Biochemist: The target is a Bacteroidota HPt domain-containing protein: MNYNLSYLREISGGDELFVKNIVTEFVTNAPRFLDQINVATAKADWSLVRSLVHQFAPQLDFIGMNETRFLADQLEDLSKNTPDQDLASELAARIFADCKLVIENLKSDFQI

The starting antibody Fv, numbered sequentially along each chain, is: VH: EVQLVESGGGLIQPGGSLRLSCAASGLTLSSYDMHWVRQAPGKGLEWVSVLYKSGSTHYADSVKGRFTISRNNSKNTLYLQMNSLRAEDTAIYYCARGLKAIILSWGQGTLVTVSS VL: DIQMTQSPSSVSASVGDRVTITCRASQGFLSYLAWYQQKPGKAPQLLIYANPYRRSGVPPRFSGSGSGTDFTLTITSLQPEDFASYYCQQEDSSDRYTFGGGTKVEIK

Computed backbone of the complex, before any changes:
């Protein structure tokens, strides 16, 4: 799964310190969100799943993870409307896998 | 450069219908969350609607059931269909581009006046 | 819906003054808070895209602070180009976007 920082660079006017700060926040915070989403999904705590995914989704957009943003939207919608434990677990696992790979790449590319 | 150009505003009587357009250049509309935001003369900003890149839509209570946001990807154009217009719908309507939770860039607006 | 109470509604100030604008949410929300500047006759422009982070090109005299339900935009050393209206904005878990009522900053 790829990341794309072109949008973040557009809004920052090419300020690479700003870009690195946002990337560093993602690398630091995303694992905690992902763990919490997985735990909440396993407990079928759908209001917490919705809340965590909603809070996390903007970070996916900043990093340009559009396909993963679609998975997050699907999980959020599922948790609001028609919860399905198996589907929710599958979506959470795909989001986690996407983020794990991107975090590894960002750490390498930004020497974090 | 990214540009959003609104059109379709004008004078309409109460109960009438109007369709606003927002032509985008320098971006692919379906890659962003797209918004309509309005501003009545001399008043503050009021969010109207969002069309998420996923295709889902949300509306302010004041317009729900009367307004429909949509897009045509082949024309790279966002629309706002406004039905059953009321005097309180009089405003400048801005098209805006966003990411989740954040509105990032705005067009210059088109004026809709609803008056008898 | 989460209501955003923005104060003051207007302020009359001189070049060089410090201006403080507050925005209070009726309850906590899950996402970021943004601030916009709107000059007369122009479309709004993003100042602070995720409190406290400034958009590129925004002078450091603009700063955002606060968290939870209470947020502040501060302009230190007001300049002539800062006479404008300012709006906070949030998005809630029902996918609704809400602006504060606005603060008009006028030259004294």
């Amino acid at each position: 799964m790829n990341y794309n920082l072109s949008y973040l660079r557009e809004i920052s006017g090419g300020d690479e310190l700003f870009v690195k700060n946002i990337v560093t926040e993602f690398v630091t915070n995303a694992p905690r969100f992902l763990d919490q989403i997985n735990v909440a999904t396993a407990k079928a705590d759908w209001s917490l799943v919705r809340s965590l995914v909603h809070q996390f989704a903007p970070q996916l957009d900043f990093i340009g993870m559009n396909e993963t943003r679609f998975l997050a939207d699907q999980l959020e919608d599922l948790s609001k409307n028609t919860p399905d434990q198996d589907l929710a677990s599958e979506l959470a696992a795909r989001i986690f896998a996407d983020c794990k790979l991107v975090i590894e790449n960002l750490k390498s590319d930004f020497q974090i | 450069e990214v540009q959003l150009v609104e059109s379709g505003g004008g004078l309409i009587q109460p109960g009438g219908s109007l369709r606003l357009s927002c032509a985008a250049s320098g971006l692919t509309l379906s890659s962003y969350d797209m918004h309509w935001v309005r501003q009545a003369p001399g008043k503050g900003l009021e969010w109207v609607s969002v069309l998420y890149k996923s295709g889902s839509t949300h509306y302010a209570d004041s317009v729900k059931g009367r307004f429909t946001i949509s897009r045509n990807n082949s024309k790279n154009t966002l629309y706002l269909q406004m039905n059953s217009l009321r005097a309180e719908d009089t405003a400048i309507y801005y098209c805006a581009r966003g990411l989740k939770a954040i509105i990032l860039s705005w067009g210059q607006g088109t004026l809709v006046t609803v008056s008898s | 819906d989460i209501q955003m109470t923005q104060s003051p509604s207007s302020v009359s100030a001189s070049v060089g003054d410090r201006v403080t604008i507050t925005c209070r949410a009726s309850q906590g929300f899950l996402s970021y808070l943004a601030w916009y500047q709107q000059k007369p006759g122009k479309a709004p422009q993003l100042l602070i895209y995720a409190n406290p982070y400034r958009r590129s090109g925004v002078p450091p005299r603009f700063s955002g602070s606060g968290s939870g339900t209470d947020f502040t935009l501060t302009i230190t050393s007001l300049q002539p180009e800062d006479f404008a209206s300012y709006y906070c904005q949030q998005e809630d878990s029902s996918d609704r976007y809400t602006f504060g009522g606005g603060t008009k900053v006028e030259i004294k």

How does it sit?

Structural biologist: Against a mostly helical face. Heavy-chain Leu99 and Ile102 and light-chain Tyr32 and Tyr49 gather around target Phe62, with salt bridges nearby. Structures and binding effects alike are computed by a model, not measured.

Biochemist: Heavy-chain Lys100 touches target Ala57, Pro58, Asp61 and Arg69, and pairs with Glu76. Is K100R a stronger or weaker binder?

Structural biologist: Neither; predicted binding is equivalent, so the parent stays. Arginine keeps those contacts and adds target His54 and Asp73, without evident benefit.

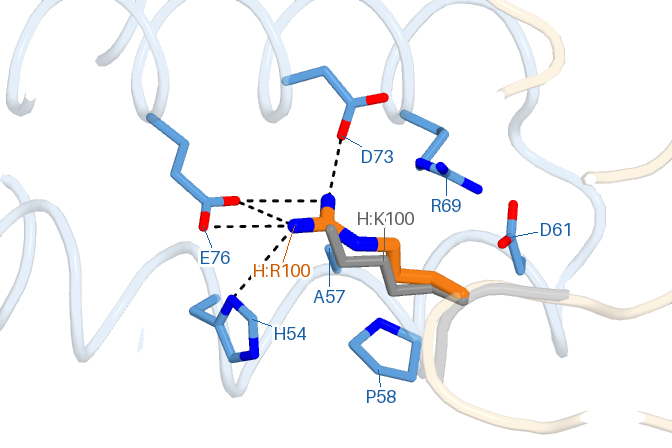
Heavy-chain K100R near target His54, Asp73 and Glu76, with the old side chain gray, the new orange and target residues blue. Dashes in these pictures mark polar contacts in a single prediction; the text goes by what most predictions agree on, which may be fewer bonds.

Biochemist: Light-chain Tyr32 rests on target Pro58 and Phe62. Should light-chain Y32W with heavy-chain K100V bind worse?

Structural biologist: Yes, far worse by prediction, with no reliable pose. Valine cannot form the salt bridge and tryptophan may crowd the site, but their effects are inseparable.

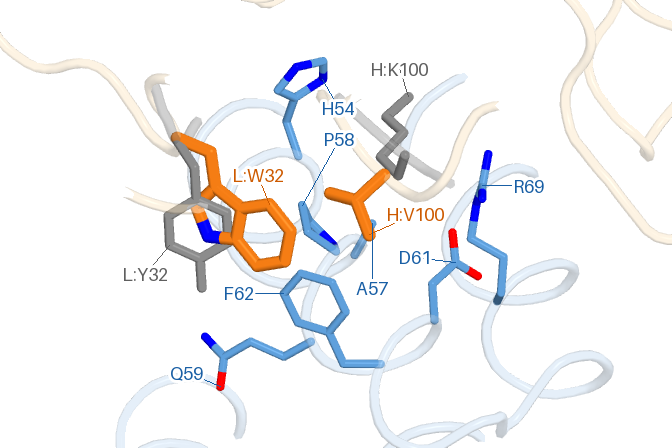
Heavy-chain K100V and light-chain Y32W, overlaid on the parent's pose near target Pro58 and Phe62.

Biochemist: Light-chain Asp95 pairs with target Lys80, close to Glu76. Does D95H weaken binding?

Structural biologist: Yes, greatly in the prediction, and the placement becomes uncertain. Losing the negative partner for Lys80 probably outweighs any relief of repulsion from Glu76.

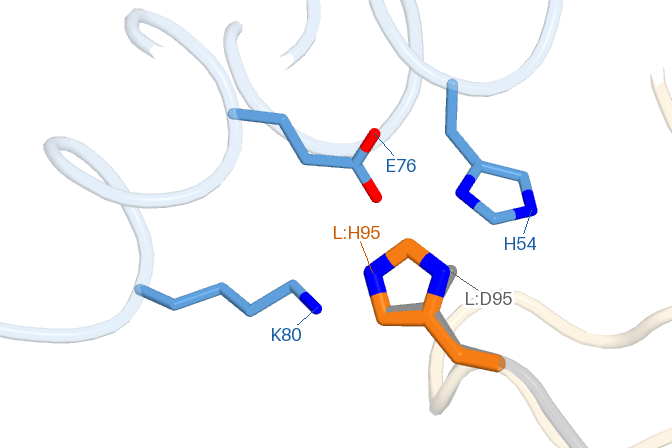
Light-chain D95H, overlaid on the parent's pose near target Glu76 and Lys80.

Biochemist: What is the expected effect of light-chain Y32N alone, replacing the ring against target Pro58 and Phe62?

Structural biologist: Diminished binding is expected. Asparagine only grazes Pro58, probably too small and polar to cover this hydrophobic patch.

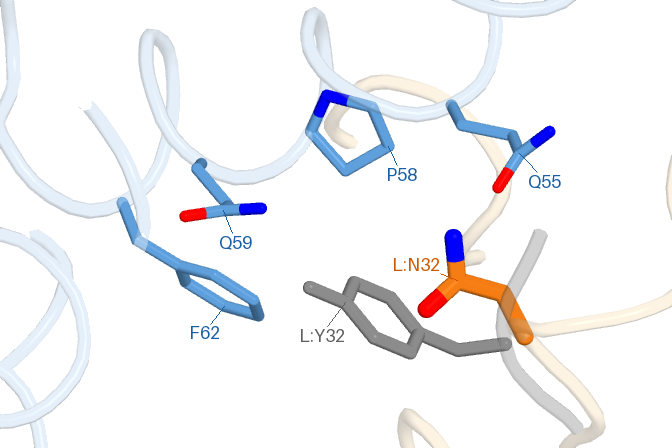
Light-chain Y32N near target Pro58 and Phe62.

Biochemist: Does light-chain D95L, at the salt bridge to target Lys80, weaken or strengthen association?

Structural biologist: The model has it much weaker, with no dependable pose. Leucine and histidine both lack the carboxylate, suggesting that the charge matters.

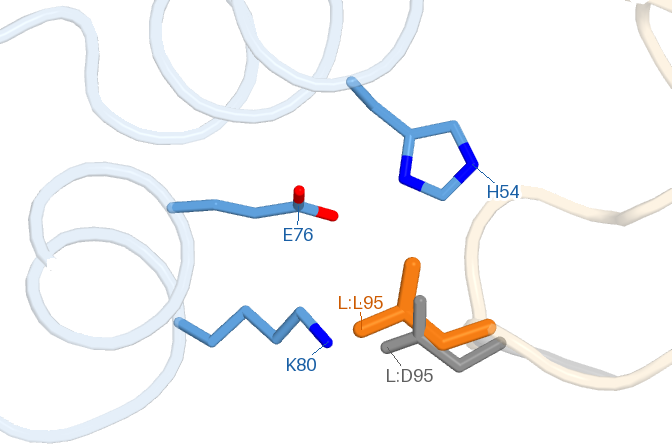
Light-chain D95L, overlaid on the parent's pose near target Glu76 and Lys80.

Biochemist: Heavy-chain Ala101 grazes target Pro58, which light-chain Tyr32 covers. Is heavy-chain A101Y with light-chain Y32V stronger or weaker?

Structural biologist: Far weaker, as predicted, and not confidently placed. The new ring may not substitute for the lost one, though either mutation could be responsible.

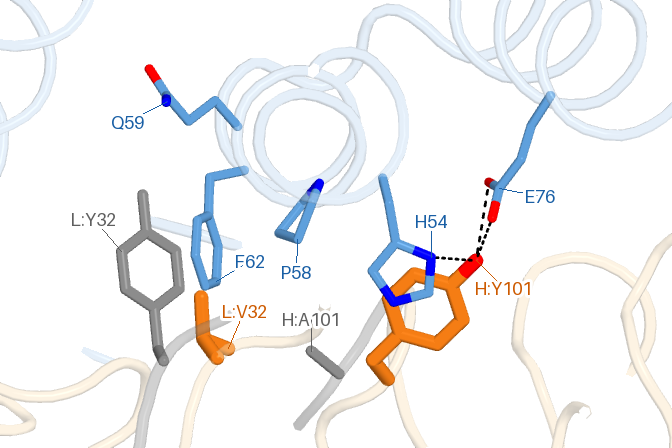
Heavy-chain A101Y and light-chain Y32V near target Pro58 and Phe62.

Biochemist: Light-chain Ser56 hydrogen-bonds to the backbone of target Ile11 and Ser12. Should S56T bind worse?

Structural biologist: Yes, worse in the model. Threonine touches both and keeps the backbone bond to Ile11, but loses the bond to Ser12. Its methyl group may misalign the hydroxyl.

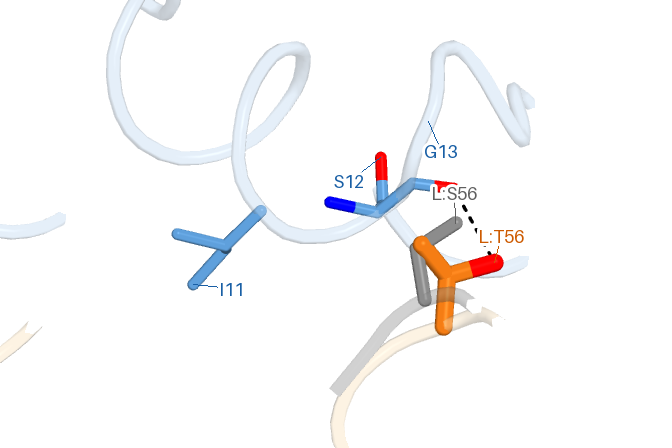
Light-chain S56T near target Ile11 and Ser12.

Biochemist: Heavy-chain Tyr32 lies against target Tyr7. Does Y32D weaken binding?

Structural biologist: No, it strengthens predicted binding, and this candidate becomes the parent. Aspartate keeps the contact and adds a hydrogen bond, so Tyr7 apparently prefers an acceptor here to another ring.

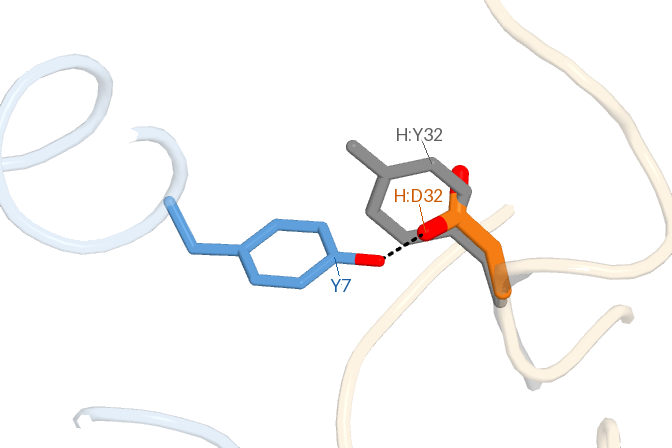
Heavy-chain Y32D beside target Tyr7.

Biochemist: In this parent, light-chain Tyr32 rests on target Pro58. What should we expect of Y32N now?

Structural biologist: Diminished binding is again expected. Asparagine hardly reaches Pro58, and light-chain Tyr49 loses target Phe18. The ring seems useful in both backgrounds.

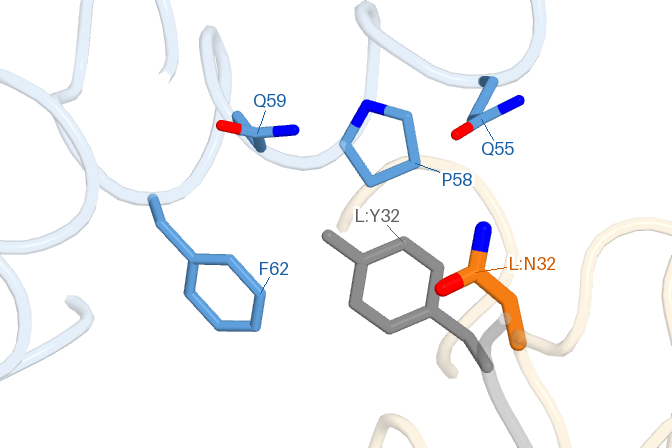
Light-chain Y32N in the new parent, near target Pro58 and Phe62.

Biochemist: Light-chain Arg55 pairs with target Glu10 and touches Ile11. Does R55D weaken or strengthen association?

Structural biologist: It weakens it greatly in the prediction, leaving no trustworthy pose. Reversing the charge probably turns attraction to Glu10 into repulsion.

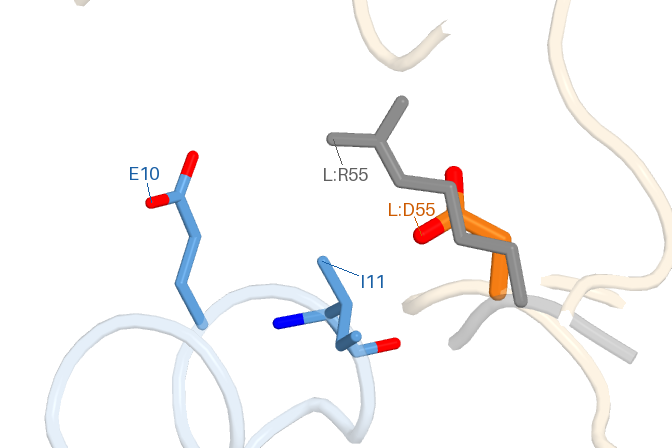
Light-chain R55D near target Glu10 and Ile11.

Biochemist: Light-chain Ser93 touches target His54, while light-chain Ser94 has no stable contact. Is S93L with S94D stronger or weaker?

Structural biologist: Stronger, by prediction, making it the new parent. Leucine lies against target Arg50, Ser51 and His54, its backbone bonding to Arg50, while aspartate forms a salt bridge with Arg50. Packing and charge could each help; neither is isolated.

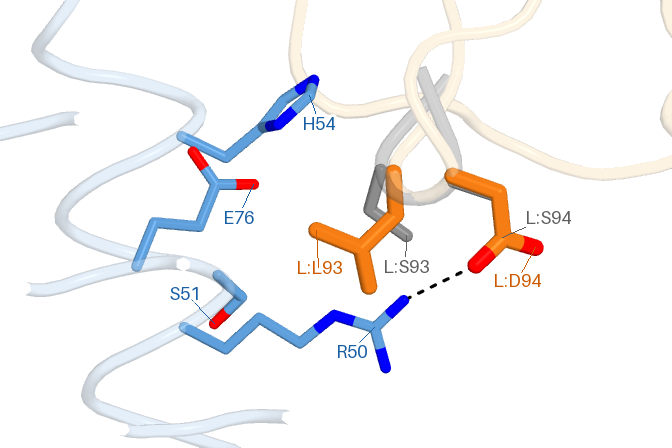
Light-chain S93L and S94D near target Arg50, Ser51 and His54.

Biochemist: The backbone of light-chain Asp92 bonds to target His54, and heavy-chain Ala101 grazes Pro58. Should light-chain D92T with heavy-chain A101F bind worse?

Structural biologist: Yes, the model puts it below the parent. The backbone bond survives, and phenylalanine reaches target Pro58 and Phe62, but light-chain Tyr32 loses Phe62. The rings may compete, although D92T could also contribute.

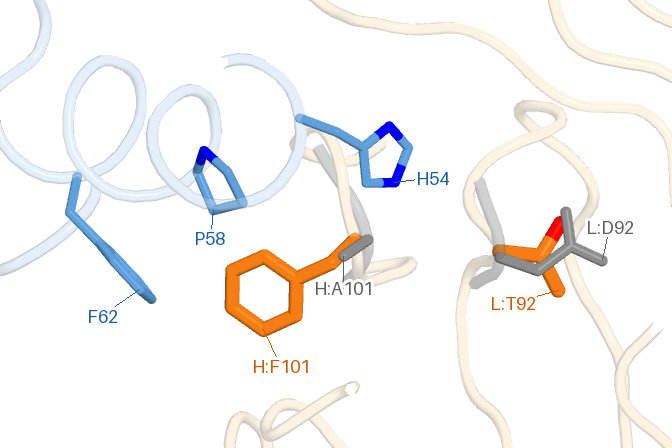
Heavy-chain A101F and light-chain D92T near target His54, Pro58 and Phe62.

Biochemist: Heavy-chain Asp32 bonds to target Tyr7, and light-chain Asp92 to His54. Does heavy-chain D32Y with light-chain D92M weaken binding?

Structural biologist: Yes, in the prediction. Methionine keeps the backbone bond, but the Tyr7 hydrogen bond disappears, as does heavy-chain Lys100's bridge to target Glu76. That fits the earlier gain from Y32D without clearing D92M.

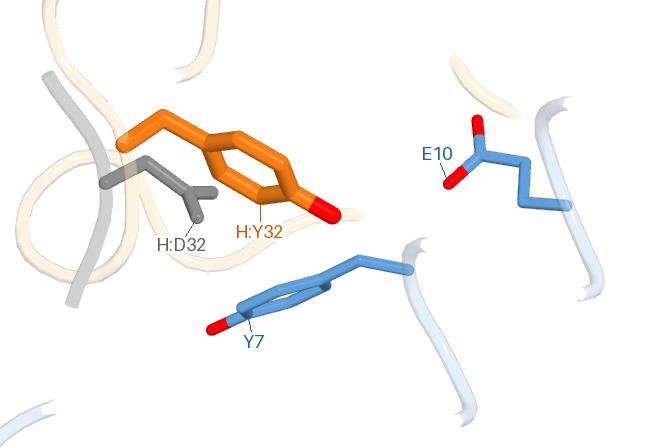
Heavy-chain D32Y near target Tyr7 and Glu10.

Biochemist: Heavy-chain Lys53 engages target Asp61 and Asn66; light-chain Leu30 touches Gln55. What do you expect from heavy-chain K53R with light-chain L30S?

Structural biologist: Diminished binding is expected. Arginine keeps both partners and touches target Phe70, but serine lets go of Gln55, and heavy-chain Ser31 and Ser54 lose hydrogen bonds. Either lost packing or added bulk might explain it.

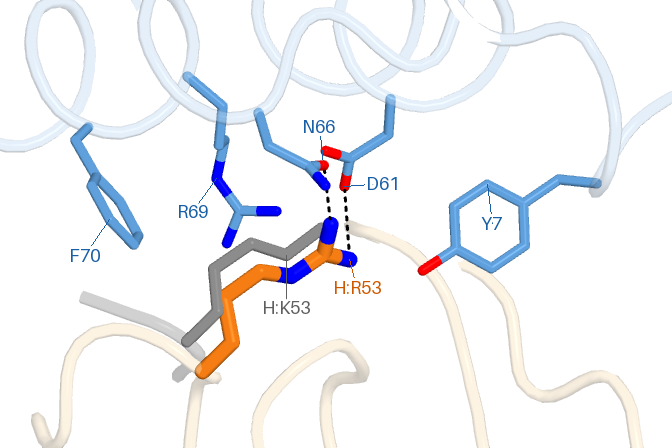
Heavy-chain K53R near target Asp61, Asn66 and Phe70.

Biochemist: Heavy-chain Tyr52 just brushes target Arg69 and Asp73. Does Y52E weaken or strengthen association?

Structural biologist: It weakens it in the model. Glutamate pairs with Arg69 but sits near Asp73, which loses its bond to heavy-chain Ser54. Repulsion plausibly outweighs the new salt bridge.

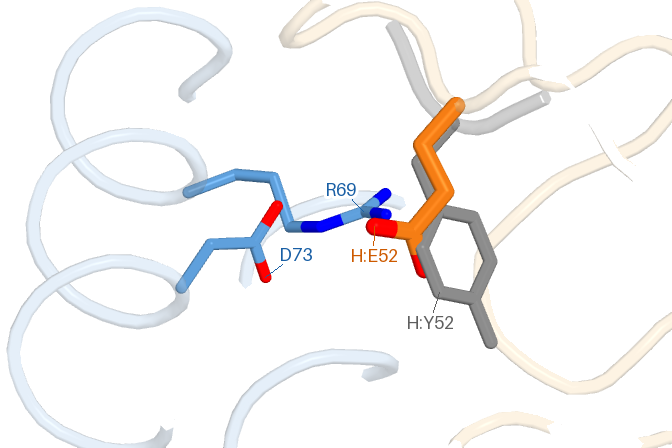
Heavy-chain Y52E near target Arg69 and Asp73.

Biochemist: Heavy-chain Lys100 pairs with target Glu76, and light-chain Leu30 touches Gln55. Is heavy-chain K100W with light-chain L30T stronger or weaker?

Structural biologist: Far weaker, by prediction, and the pose shifts. Tryptophan lies on target Pro58, Gln59 and Phe62 without the salt bridge, and threonine makes no lasting contact. As with K100V, the lost charge is a suspect, but neither mutation appears alone.

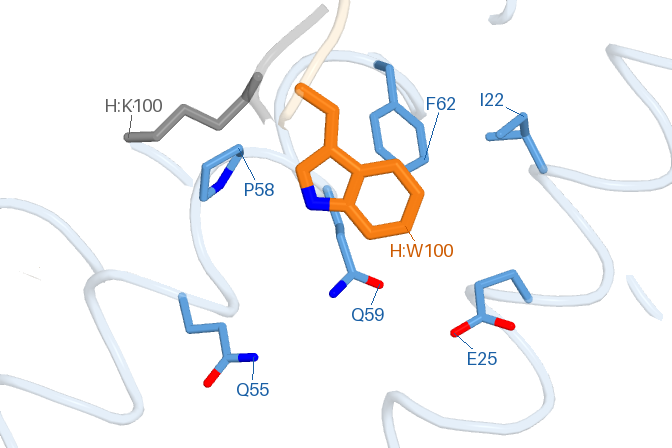
Heavy-chain K100W near target Pro58, Gln59 and Phe62, with the parent overlaid on the new pose.

Biochemist: Which design comes out best?

Structural biologist: The one carrying heavy-chain Y32D and light-chain S93L and S94D. Its interface is confidently modelled, and its predicted binding is far better than at the start.

Its sequence is: VH: EVQLVESGGGLIQPGGSLRLSCAASGLTLSSDDMHWVRQAPGKGLEWVSVLYKSGSTHYADSVKGRFTISRNNSKNTLYLQMNSLRAEDTAIYYCARGLKAIILSWGQGTLVTVSS VL: DIQMTQSPSSVSASVGDRVTITCRASQGFLSYLAWYQQKPGKAPQLLIYANPYRRSGVPPRFSGSGSGTDFTLTITSLQPEDFASYYCQQEDLDDRYTFGGGTKVEIK

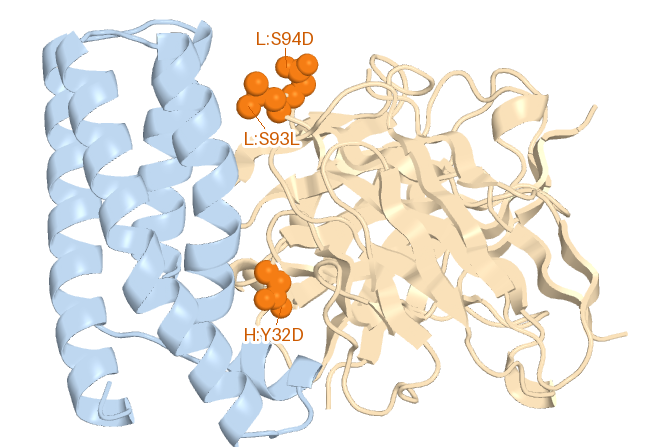
The final complex, with the target pale blue, the binder pale orange and the mutated side chains as orange spheres.

Biochemist: What does this target want from a binder?

Structural biologist: The predictions favor a hydrophobic center ringed by matched charges. Keep light-chain Tyr32 over target Pro58 and Phe62, alongside light-chain Tyr49 and heavy-chain Leu99 and Ile102. On the light chain, they favor Arg55 for target Glu10, Asp95 for Lys80, a small Ser56 beside Ser12, and Leu93 with Asp94 around Arg50. On the heavy chain, they favor Asp32 for target Tyr7, and lysine or arginine at position 100 for Glu76.

They disfavor breaking those charge pairs, shrinking light-chain Tyr32, or placing an acid at heavy-chain position 52, near target Asp73. Rings at heavy-chain position 101 and replacements of light-chain Leu30 or Asp92 also look unpromising, though that evidence comes only from paired mutations.